Design review of a nanobody against a cyanobacterial nucleotidyltransferase

The target was a nucleotidyltransferase from Cyanophyceae, possibly a single domain of it: MSSRSWQLRVQDILERIDAISELVIEVSFEDVQNNISLTKAILFDLLVIGEASANIDELIRQKYPEIPWRDIISMRNLVIHEYFRVSLEILWDTVKNDLPTLKQQLQNLLEKESQSSQ

The starting design was this nanobody, numbered sequentially along its chain: QVQLQESGGGLVQAGGSLRLSCAASGNFFALAPMGWYRQAPGKEREFVASIFGEDNTSYADSVKGRFTISRDNAKNTVYLQMNSLKPEDTAVYYCAVGSLLGGKETDKAKYWGQGTQVTVSS

Predicted structure:
Amino acid sequence: MSSRSWQLRVQDILERIDAISELVIEVSFEDVQNNISLTKAILFDLLVIGEASANIDELIRQKYPEIPWRDIISMRNLVIHEYFRVSLEILWDTVKNDLPTLKQQLQNLLEKESQSSQ
Amino acid sequence: QVQLQESGGGLVQAGGSLRLSCAASGNFFALAPMGWYRQAPGKEREFVASIFGEDNTSYADSVKGRFTISRDNAKNTVYLQMNSLKPEDTAVYYCAVGSLLGGKETDKAKYWGQGTQVTVSS
Repeated sequence: MSSRSWQLRVQDILERIDAISELVIEVSFEDVQNNISLTKAILFDLLVIGEASANIDELIRQKYPEIPWRDIISMRNLVIHEYFRVSLEILWDTVKNDLPTLKQQLQNLLEKESQSSQ
Repeated sequence: QVQLQESGGGLVQAGGSLRLSCAASGNFFALAPMGWYRQAPGKEREFVASIFGEDNTSYADSVKGRFTISRDNAKNTVYLQMNSLKPEDTAVYYCAVGSLLGGKETDKAKYWGQGTQVTVSS
């Protein structure tokens, strides 16, 4: 059974979202402020999410416009070029409030695409 | 921690132009997503425009072609150039900053300015 390249990228994104969730389980914002290694790990996973999203086929991205593809890619560019200027408050908000929504959107994408290609 | 201050509002005749500014201070980074929203009397606050980074911009359909959002990273300032103004553009305009993937949703915005009044007379 062959995997499509975009399916692997979506799975990479989901794995990184789960990795971030594991990193921050029972972690407070104050803990993030005091732990640069944790902050760097989160930033790296956000970078991977953005990079994987950029490598998903445009036709797939156009089918799911509710997923904020341009913003995910812009997030990658922010991390690459300006990681030292990222507000920890905004980063934390992204992790706690945006990533769960993105996860659900990508799980729905995988479910719908698997039904189409059975 | 992030403080936003809008300026540039006022009274203008239909067909005229205004330029709004939103200066950010505190721990804010200019490349984070910033947006403009507006609230007319008796209506809910609605999305107007957003910018994330240098060229990731979005506009409400009602303002496309007339409004332009831009940024000056050195000044931590975002601008809204409003051309061809109409009476229905009359509202309080708010600058906001949200989470990196929060999009256009008002409940995802974390920091809000005090607002600046724009009044377009016929």

The binder lay across target helices and a connecting loop. In CDR1, Phe29 touched target Arg85, and Leu31 met target Leu78 and Glu82. In CDR2, Phe52 covered target Asp71, Ser74, Met75 and Leu78, while Asp55 and Asn56 hydrogen-bonded to target Arg70. In CDR3, Leu100 and Leu101 rested on target Met75, Ser99 hydrogen-bonded to target Asp98, and Lys108 and Lys110 paired with target Asp98 and Asp93, respectively.

All structures and outcomes here were computed, and none was confirmed by experiment. Each design was built on the best so far, the incumbent, and compared with it.

Design 1. Introduced into this binder, p.Phe29Ile + p.Gly102Thr was a predicted setback for binding. Ile29 still touched target Arg85, but Thr102 lacked the glycine's backbone hydrogen bond to target Asp98, and Lys108 lost its salt bridge there. A branched side chain may have disturbed this part of CDR3.

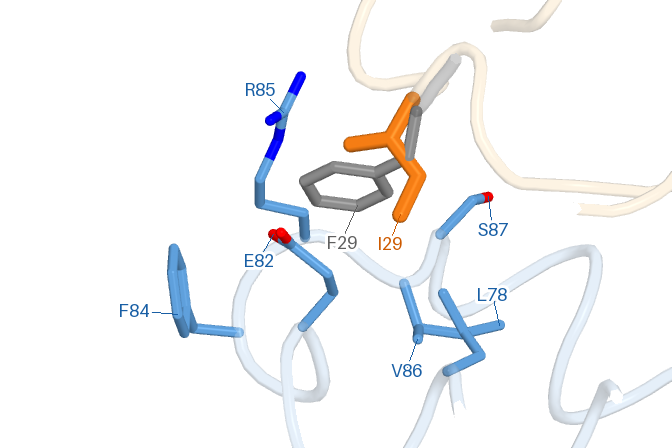
The p.Phe29Ile replacement, old side chain gray and new orange, with target Glu82, Arg85 and Val86 in blue. These views use one predicted model apiece and draw its polar contacts as dashes; some don't hold up in repeat predictions, and the text doesn't count them.

Design 2. As a result of p.Phe29Arg + p.Leu100Ile + p.Lys110Gly, much predicted affinity was lost. Arg29 lay against the like-charged target Arg85, and Ile100 no longer reached target Ile90. Gly110 gave up the salt bridge to target Asp93, and Lys108's bridge also broke.

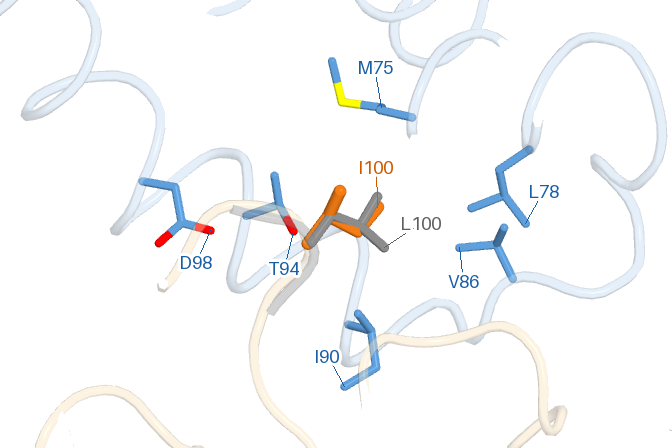
The p.Leu100Ile replacement with target Met75, Ile90 and Thr94.

Design 3. The set p.Phe29Asp + p.Phe52Asn was predicted to fall far short of the incumbent. Asp29 hydrogen-bonded to the backbone of target Val86. Asn52 bonded to target Asp71 and Ser74 but left Met75 and Leu78, and CDR2 lost hydrogen bonds to target Arg70. The new polar contacts apparently could not replace the ring's hydrophobic cover.

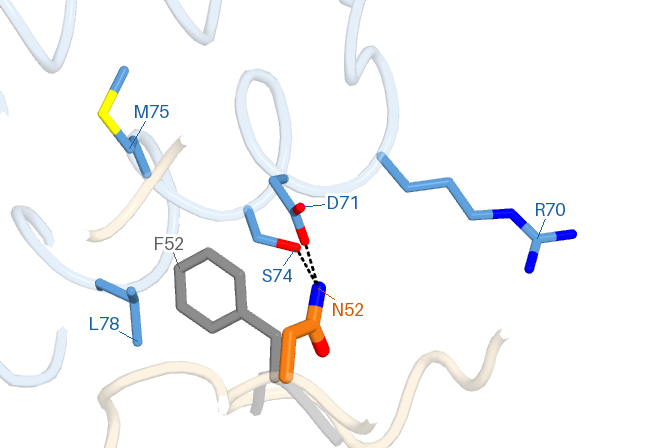
The p.Phe52Asn replacement with target Asp71, Ser74, Met75 and Leu78.

Design 4. Introducing p.Ala32Thr + p.Thr57Gly was a large setback for modelled binding. Thr32 moved closer to target Ile90, and position 57 still only grazed target Arg70. However, Asp55 and Asn56 lost their hold on that arginine, perhaps because glycine loosened CDR2.

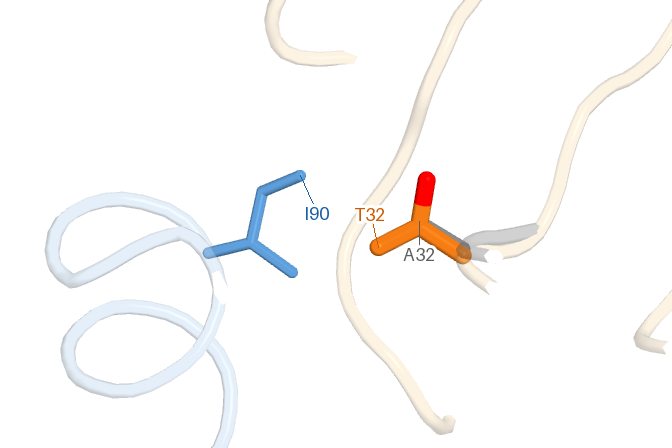
The p.Ala32Thr replacement with target Ile90.

Design 5. With p.Phe52Met + p.Ser99Asp, predicted affinity dropped sharply. No reliable pose emerged, so the contacts could not be compared. Ser99 had sat by target Asp93 and Asp98, where another carboxylate would probably be repelled, though losing the Phe52 ring may also have mattered.

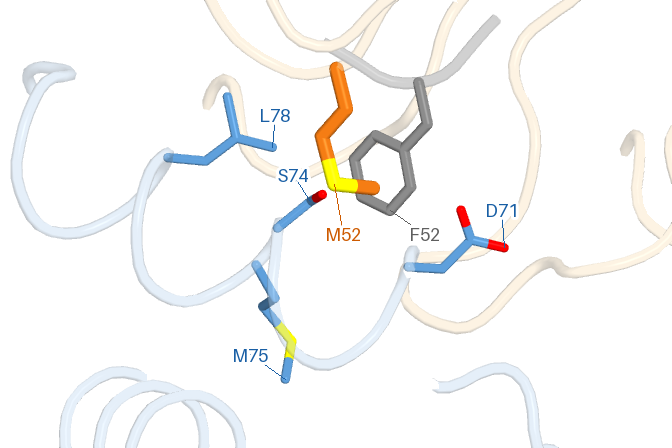
The p.Phe52Met replacement with target Asp71, Ser74, Met75 and Leu78.

Design 6. The set p.Leu31Asp + p.Tyr111Met roughly matched the incumbent in the prediction and was not kept. Asp31 largely withdrew from target Leu78 and Glu82, and CDR3 lost backbone bonds to target Thr94 and Asp98. Met111 reached target Ile90, where the tyrosine had only brushed target Glu89, so gains and losses may have cancelled.

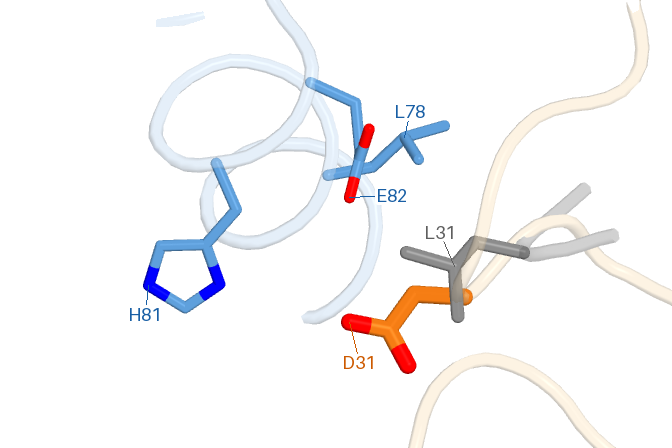
The p.Leu31Asp replacement with target Leu78, His81 and Glu82.

Design 7. In this binder, p.Phe28Lys + p.Leu101Ala + p.Tyr111Asn was a major predicted setback. The pose shifted, with Lys28 settling on the target loop from Arg85 to Ser87 and Asn111 still scarcely engaged. Ala101 left target Asp71, Ile72 and Met75, suggesting that the leucine had helped seat CDR3.

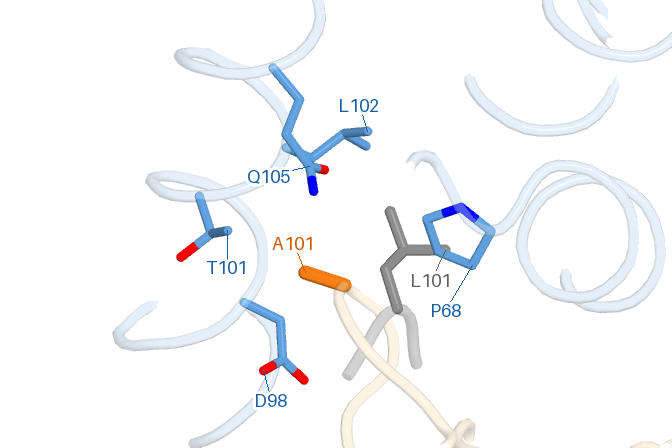
The p.Leu101Ala replacement, with the old binder laid onto the new pose, near target Asp98 and Thr101.

Design 8. As a result of p.Leu31Ser + p.Gly98Tyr + p.Ser99Tyr, computed affinity was lost. Ser31 traded packing on target Leu78 for hydrogen bonds to target Glu82, and Tyr98 added little. Tyr99 hydrogen-bonded to target Asn97 instead of Asp98, possibly being too long to bond as the serine had.

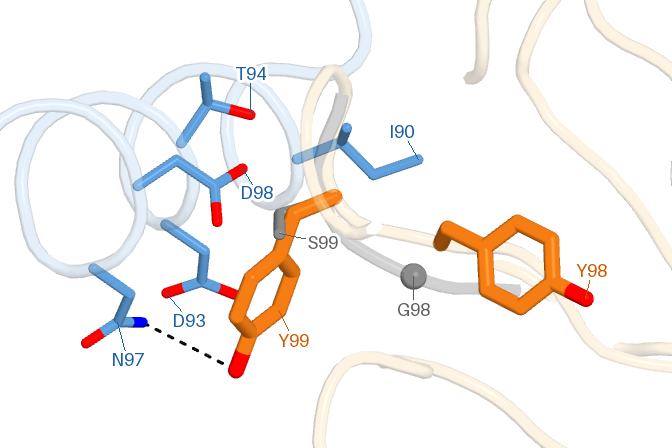
The p.Ser99Tyr and p.Gly98Tyr replacements with target Ile90, Asp93, Asn97 and Asp98.

Design 9. The set p.Asn27Leu + p.Leu31Ile + p.Ser99Asp was predicted to underperform the incumbent badly. Asn27 had made no stable contact, while Leu31 and Ser99 both had. As in design 5, the pose was uncertain, which cast suspicion on the shared Asp99 without isolating it.

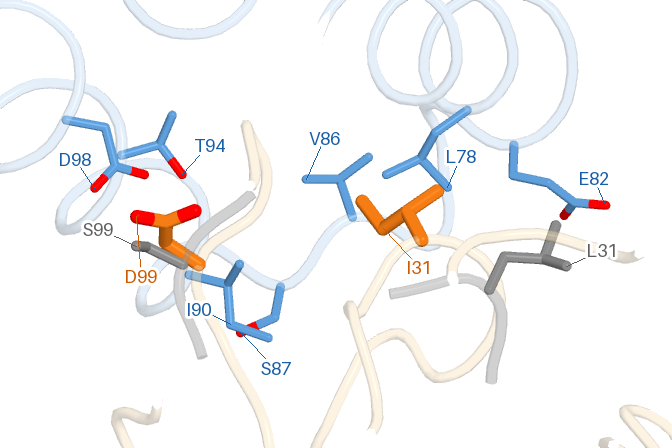
The p.Leu31Ile and p.Ser99Asp replacements, laid onto the earlier pose, with target Leu78, Glu82 and Asp98.

Design 10. Introduced together, p.Phe29Glu + p.Leu101Met set predicted binding back. Glu29 formed a salt bridge with target Arg85, and Met101 reached farther, to target Leu99 and Leu102. Yet positions 101 and 102 both lost their backbone bonds to target Asp98, which may have outweighed the added packing.

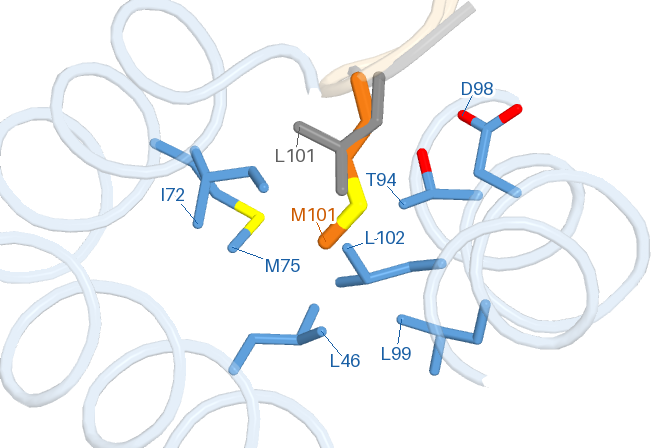
The p.Leu101Met replacement with target Ile72, Met75, Asp98, Leu99 and Leu102.

Design 11. As a result of p.Ser99Thr + p.Asp107Ser, predicted affinity was gained, and this design became the incumbent. Thr99 kept the hydrogen bond to target Asp98, and position 107 stayed clear of the target. The contacts did not explain the gain. Threonine may have stiffened the loop, or removing an aspartate may have eased repulsion from this acidic surface.

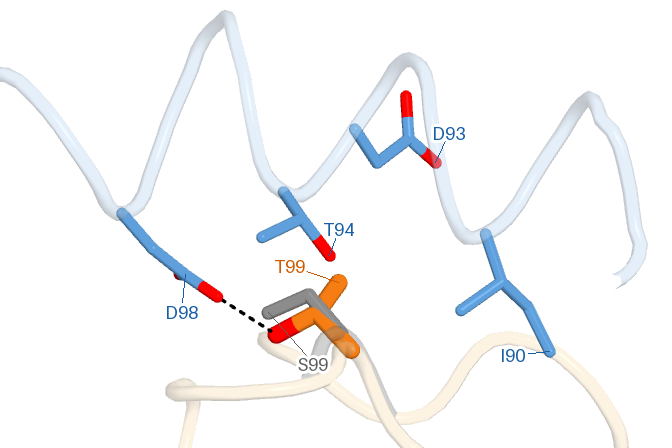
The p.Ser99Thr replacement with target Asp93, Thr94 and Asp98.

Design 12. The set p.Thr99Ala + p.Lys108Phe fell far below the incumbent in the prediction. It removed both the hydroxyl and the positive charge that had engaged target Asp98, and the backbone bonds from Leu101 and Gly102 went too. That carboxylate was probably left short of polar partners.

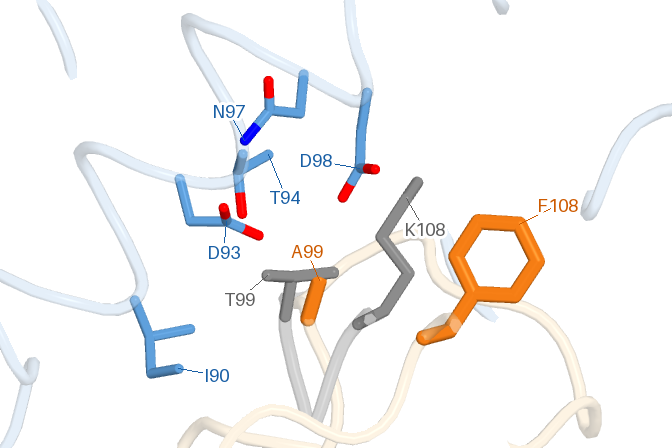
The p.Thr99Ala and p.Lys108Phe replacements with target Asp93, Asn97 and Asp98.

Design 13. Introducing p.Leu101Val + p.Gly102Ala was a large setback for predicted binding. Val101 still lay on target Ile72 and Met75, but neither new residue kept its backbone bond to target Asp98. As in design 1, the turn may have depended on glycine's conformational freedom.

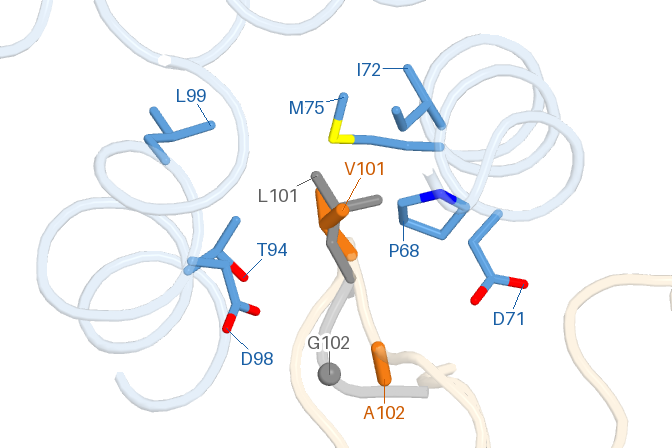
The p.Leu101Val and p.Gly102Ala replacements with target Ile72, Met75 and Asp98.

Design 14. With p.Phe28Ser + p.Gly98Arg, modelled affinity rose, and both replacements were carried forward. Ser28 touched target Ser87, where the phenylalanine had made no lasting contact. Arg98 formed a new salt bridge to target Asp71, which Gly103 also bonded through its backbone. These additions plausibly outweighed the loss of Gly102's backbone bond and Lys110's salt bridge.

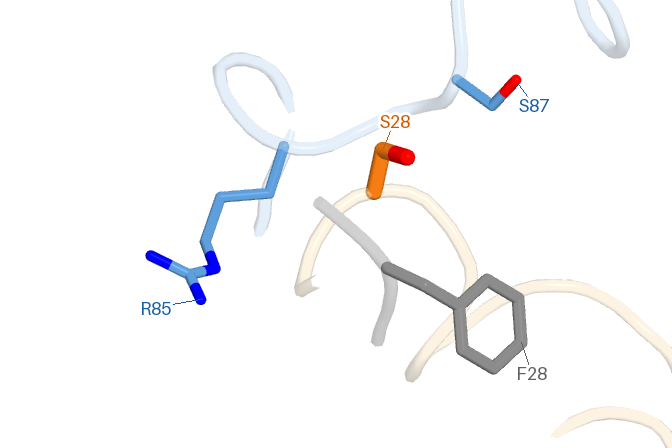
The p.Phe28Ser replacement with target Arg85 and Ser87.

Design 15. The set p.Thr99Ala + p.Leu100His was predicted to trail the incumbent by a wide margin. His100 extended the leucine's contacts to target Leu78 and Leu91, but Ala99 could not hydrogen-bond to target Asp98, and Lys108's salt bridge broke. Either the missing hydroxyl or a polar ring among hydrophobic residues could have been responsible.

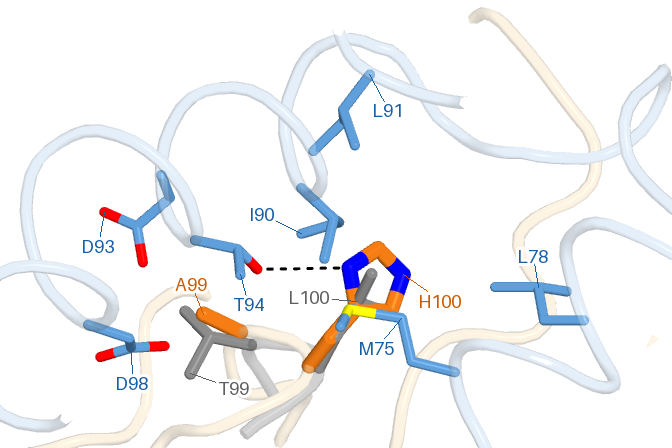
The p.Leu100His and p.Thr99Ala replacements with target Met75, Leu78, Leu91 and Asp98.

Design 16. Introduced into the binder, p.Phe29Val + p.Ala32Leu + p.Leu100Tyr improved predicted binding and gave a new incumbent. Val29 released target Ser87 and Ile90, where Phe29 had come to lie, and Leu32 only skimmed them. Tyr100 kept the leucine's contacts, added target Leu78, Val86 and Leu91, and hydrogen-bonded to the backbone of target Ser87. Gly102 regained its bond to target Asp98. A ring that filled the hydrophobic patch and satisfied its own hydroxyl was the likeliest contributor.

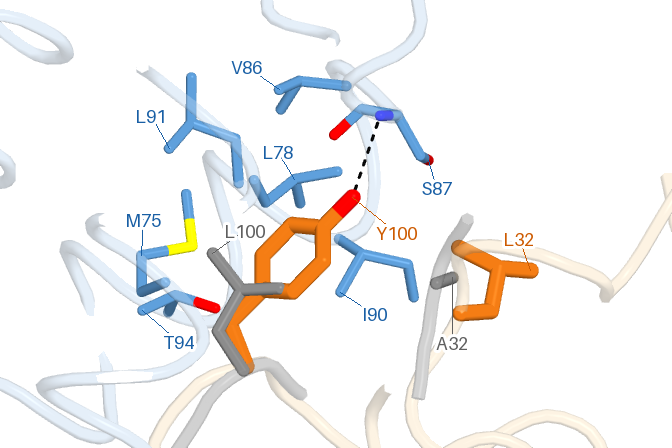
The p.Leu100Tyr and p.Ala32Leu replacements with target Met75, Leu78, Val86, Ser87, Ile90 and Leu91.

Design 17. As a result of p.Leu32Arg + p.Val97Phe, predicted affinity declined. Arg32 gained a hydrogen bond to target Ser87, but Phe97 largely lost the valine's contact with target Ile90, as did Tyr111. The larger side chains may have crowded that area.

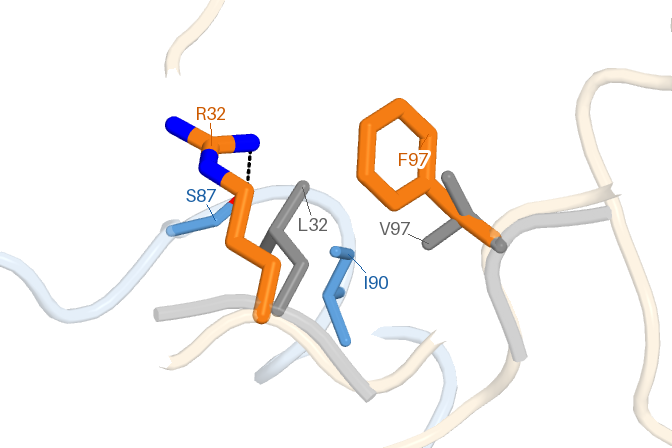
The p.Leu32Arg and p.Val97Phe replacements with target Ser87 and Ile90.

Design 18. The set p.Leu31Ile + p.Tyr100Leu + p.Tyr111Ile underperformed the incumbent in the prediction. Ile31 kept only target Leu78, and Ile111 lost the tyrosine's hydrogen bond to target Glu89. Leu100 surrendered the wider packing and the bond to target Ser87, which supported a role for Tyr100 without isolating it.

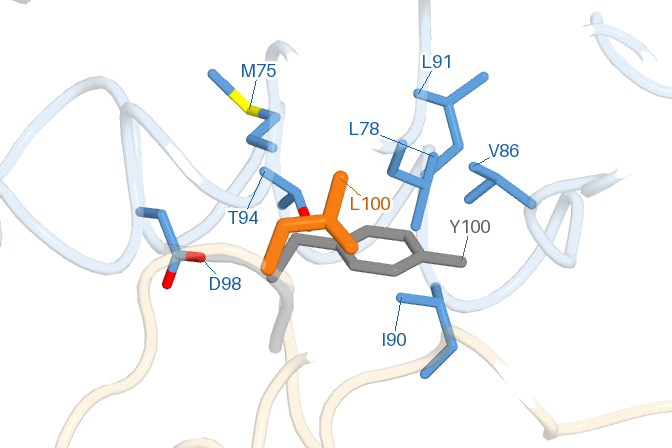
The p.Tyr100Leu replacement with target Met75, Leu78, Val86, Ile90 and Leu91.

The best overall was design 16, which had a confidently modelled interface and was predicted to bind far better than the start. It carried p.Phe28Ser + p.Phe29Val + p.Ala32Leu + p.Gly98Arg + p.Ser99Thr + p.Leu100Tyr + p.Asp107Ser.

Its sequence was: QVQLQESGGGLVQAGGSLRLSCAASGNSVALLPMGWYRQAPGKEREFVASIFGEDNTSYADSVKGRFTISRDNAKNTVYLQMNSLKPEDTAVYYCAVRTYLGGKETSKAKYWGQGTQVTVSS

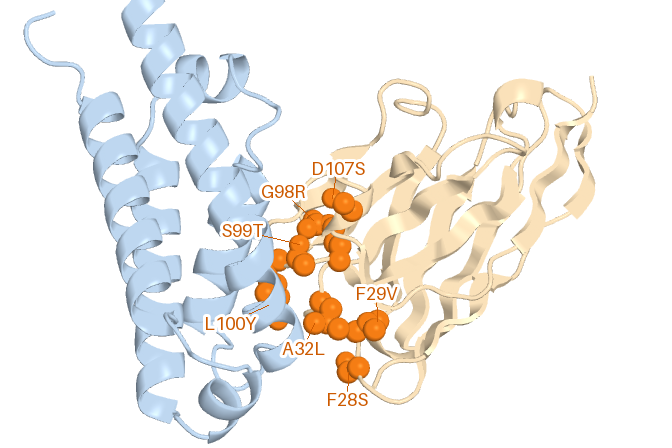
The final complex, target pale blue and binder pale orange, with side chains that differ from the start as orange spheres.

Because replacements always came in groups, the preferences at single positions remain inferences. The predictions favored hydrophobic cover over target Met75, Leu78, Ile90 and Leu91, supplied mainly by the binder's Phe52 and Tyr100, with Leu101 against target Ile72 and a compact Val97 on target Ile90. Around that patch they favored positive charges and hydrogen-bond donors: Arg98 for target Asp71, and a small hydroxyl residue at 99, Lys108 and the backbone of Leu101 and Gly102 for target Asp98. They also favored keeping CDR2's hold on target Arg70, while the binder's Phe28 and Phe29 appeared dispensable. They weighed against aspartate, alanine or tyrosine at binder position 99, shortening Leu101, adding a side chain at 102, and giving up the ring at 52.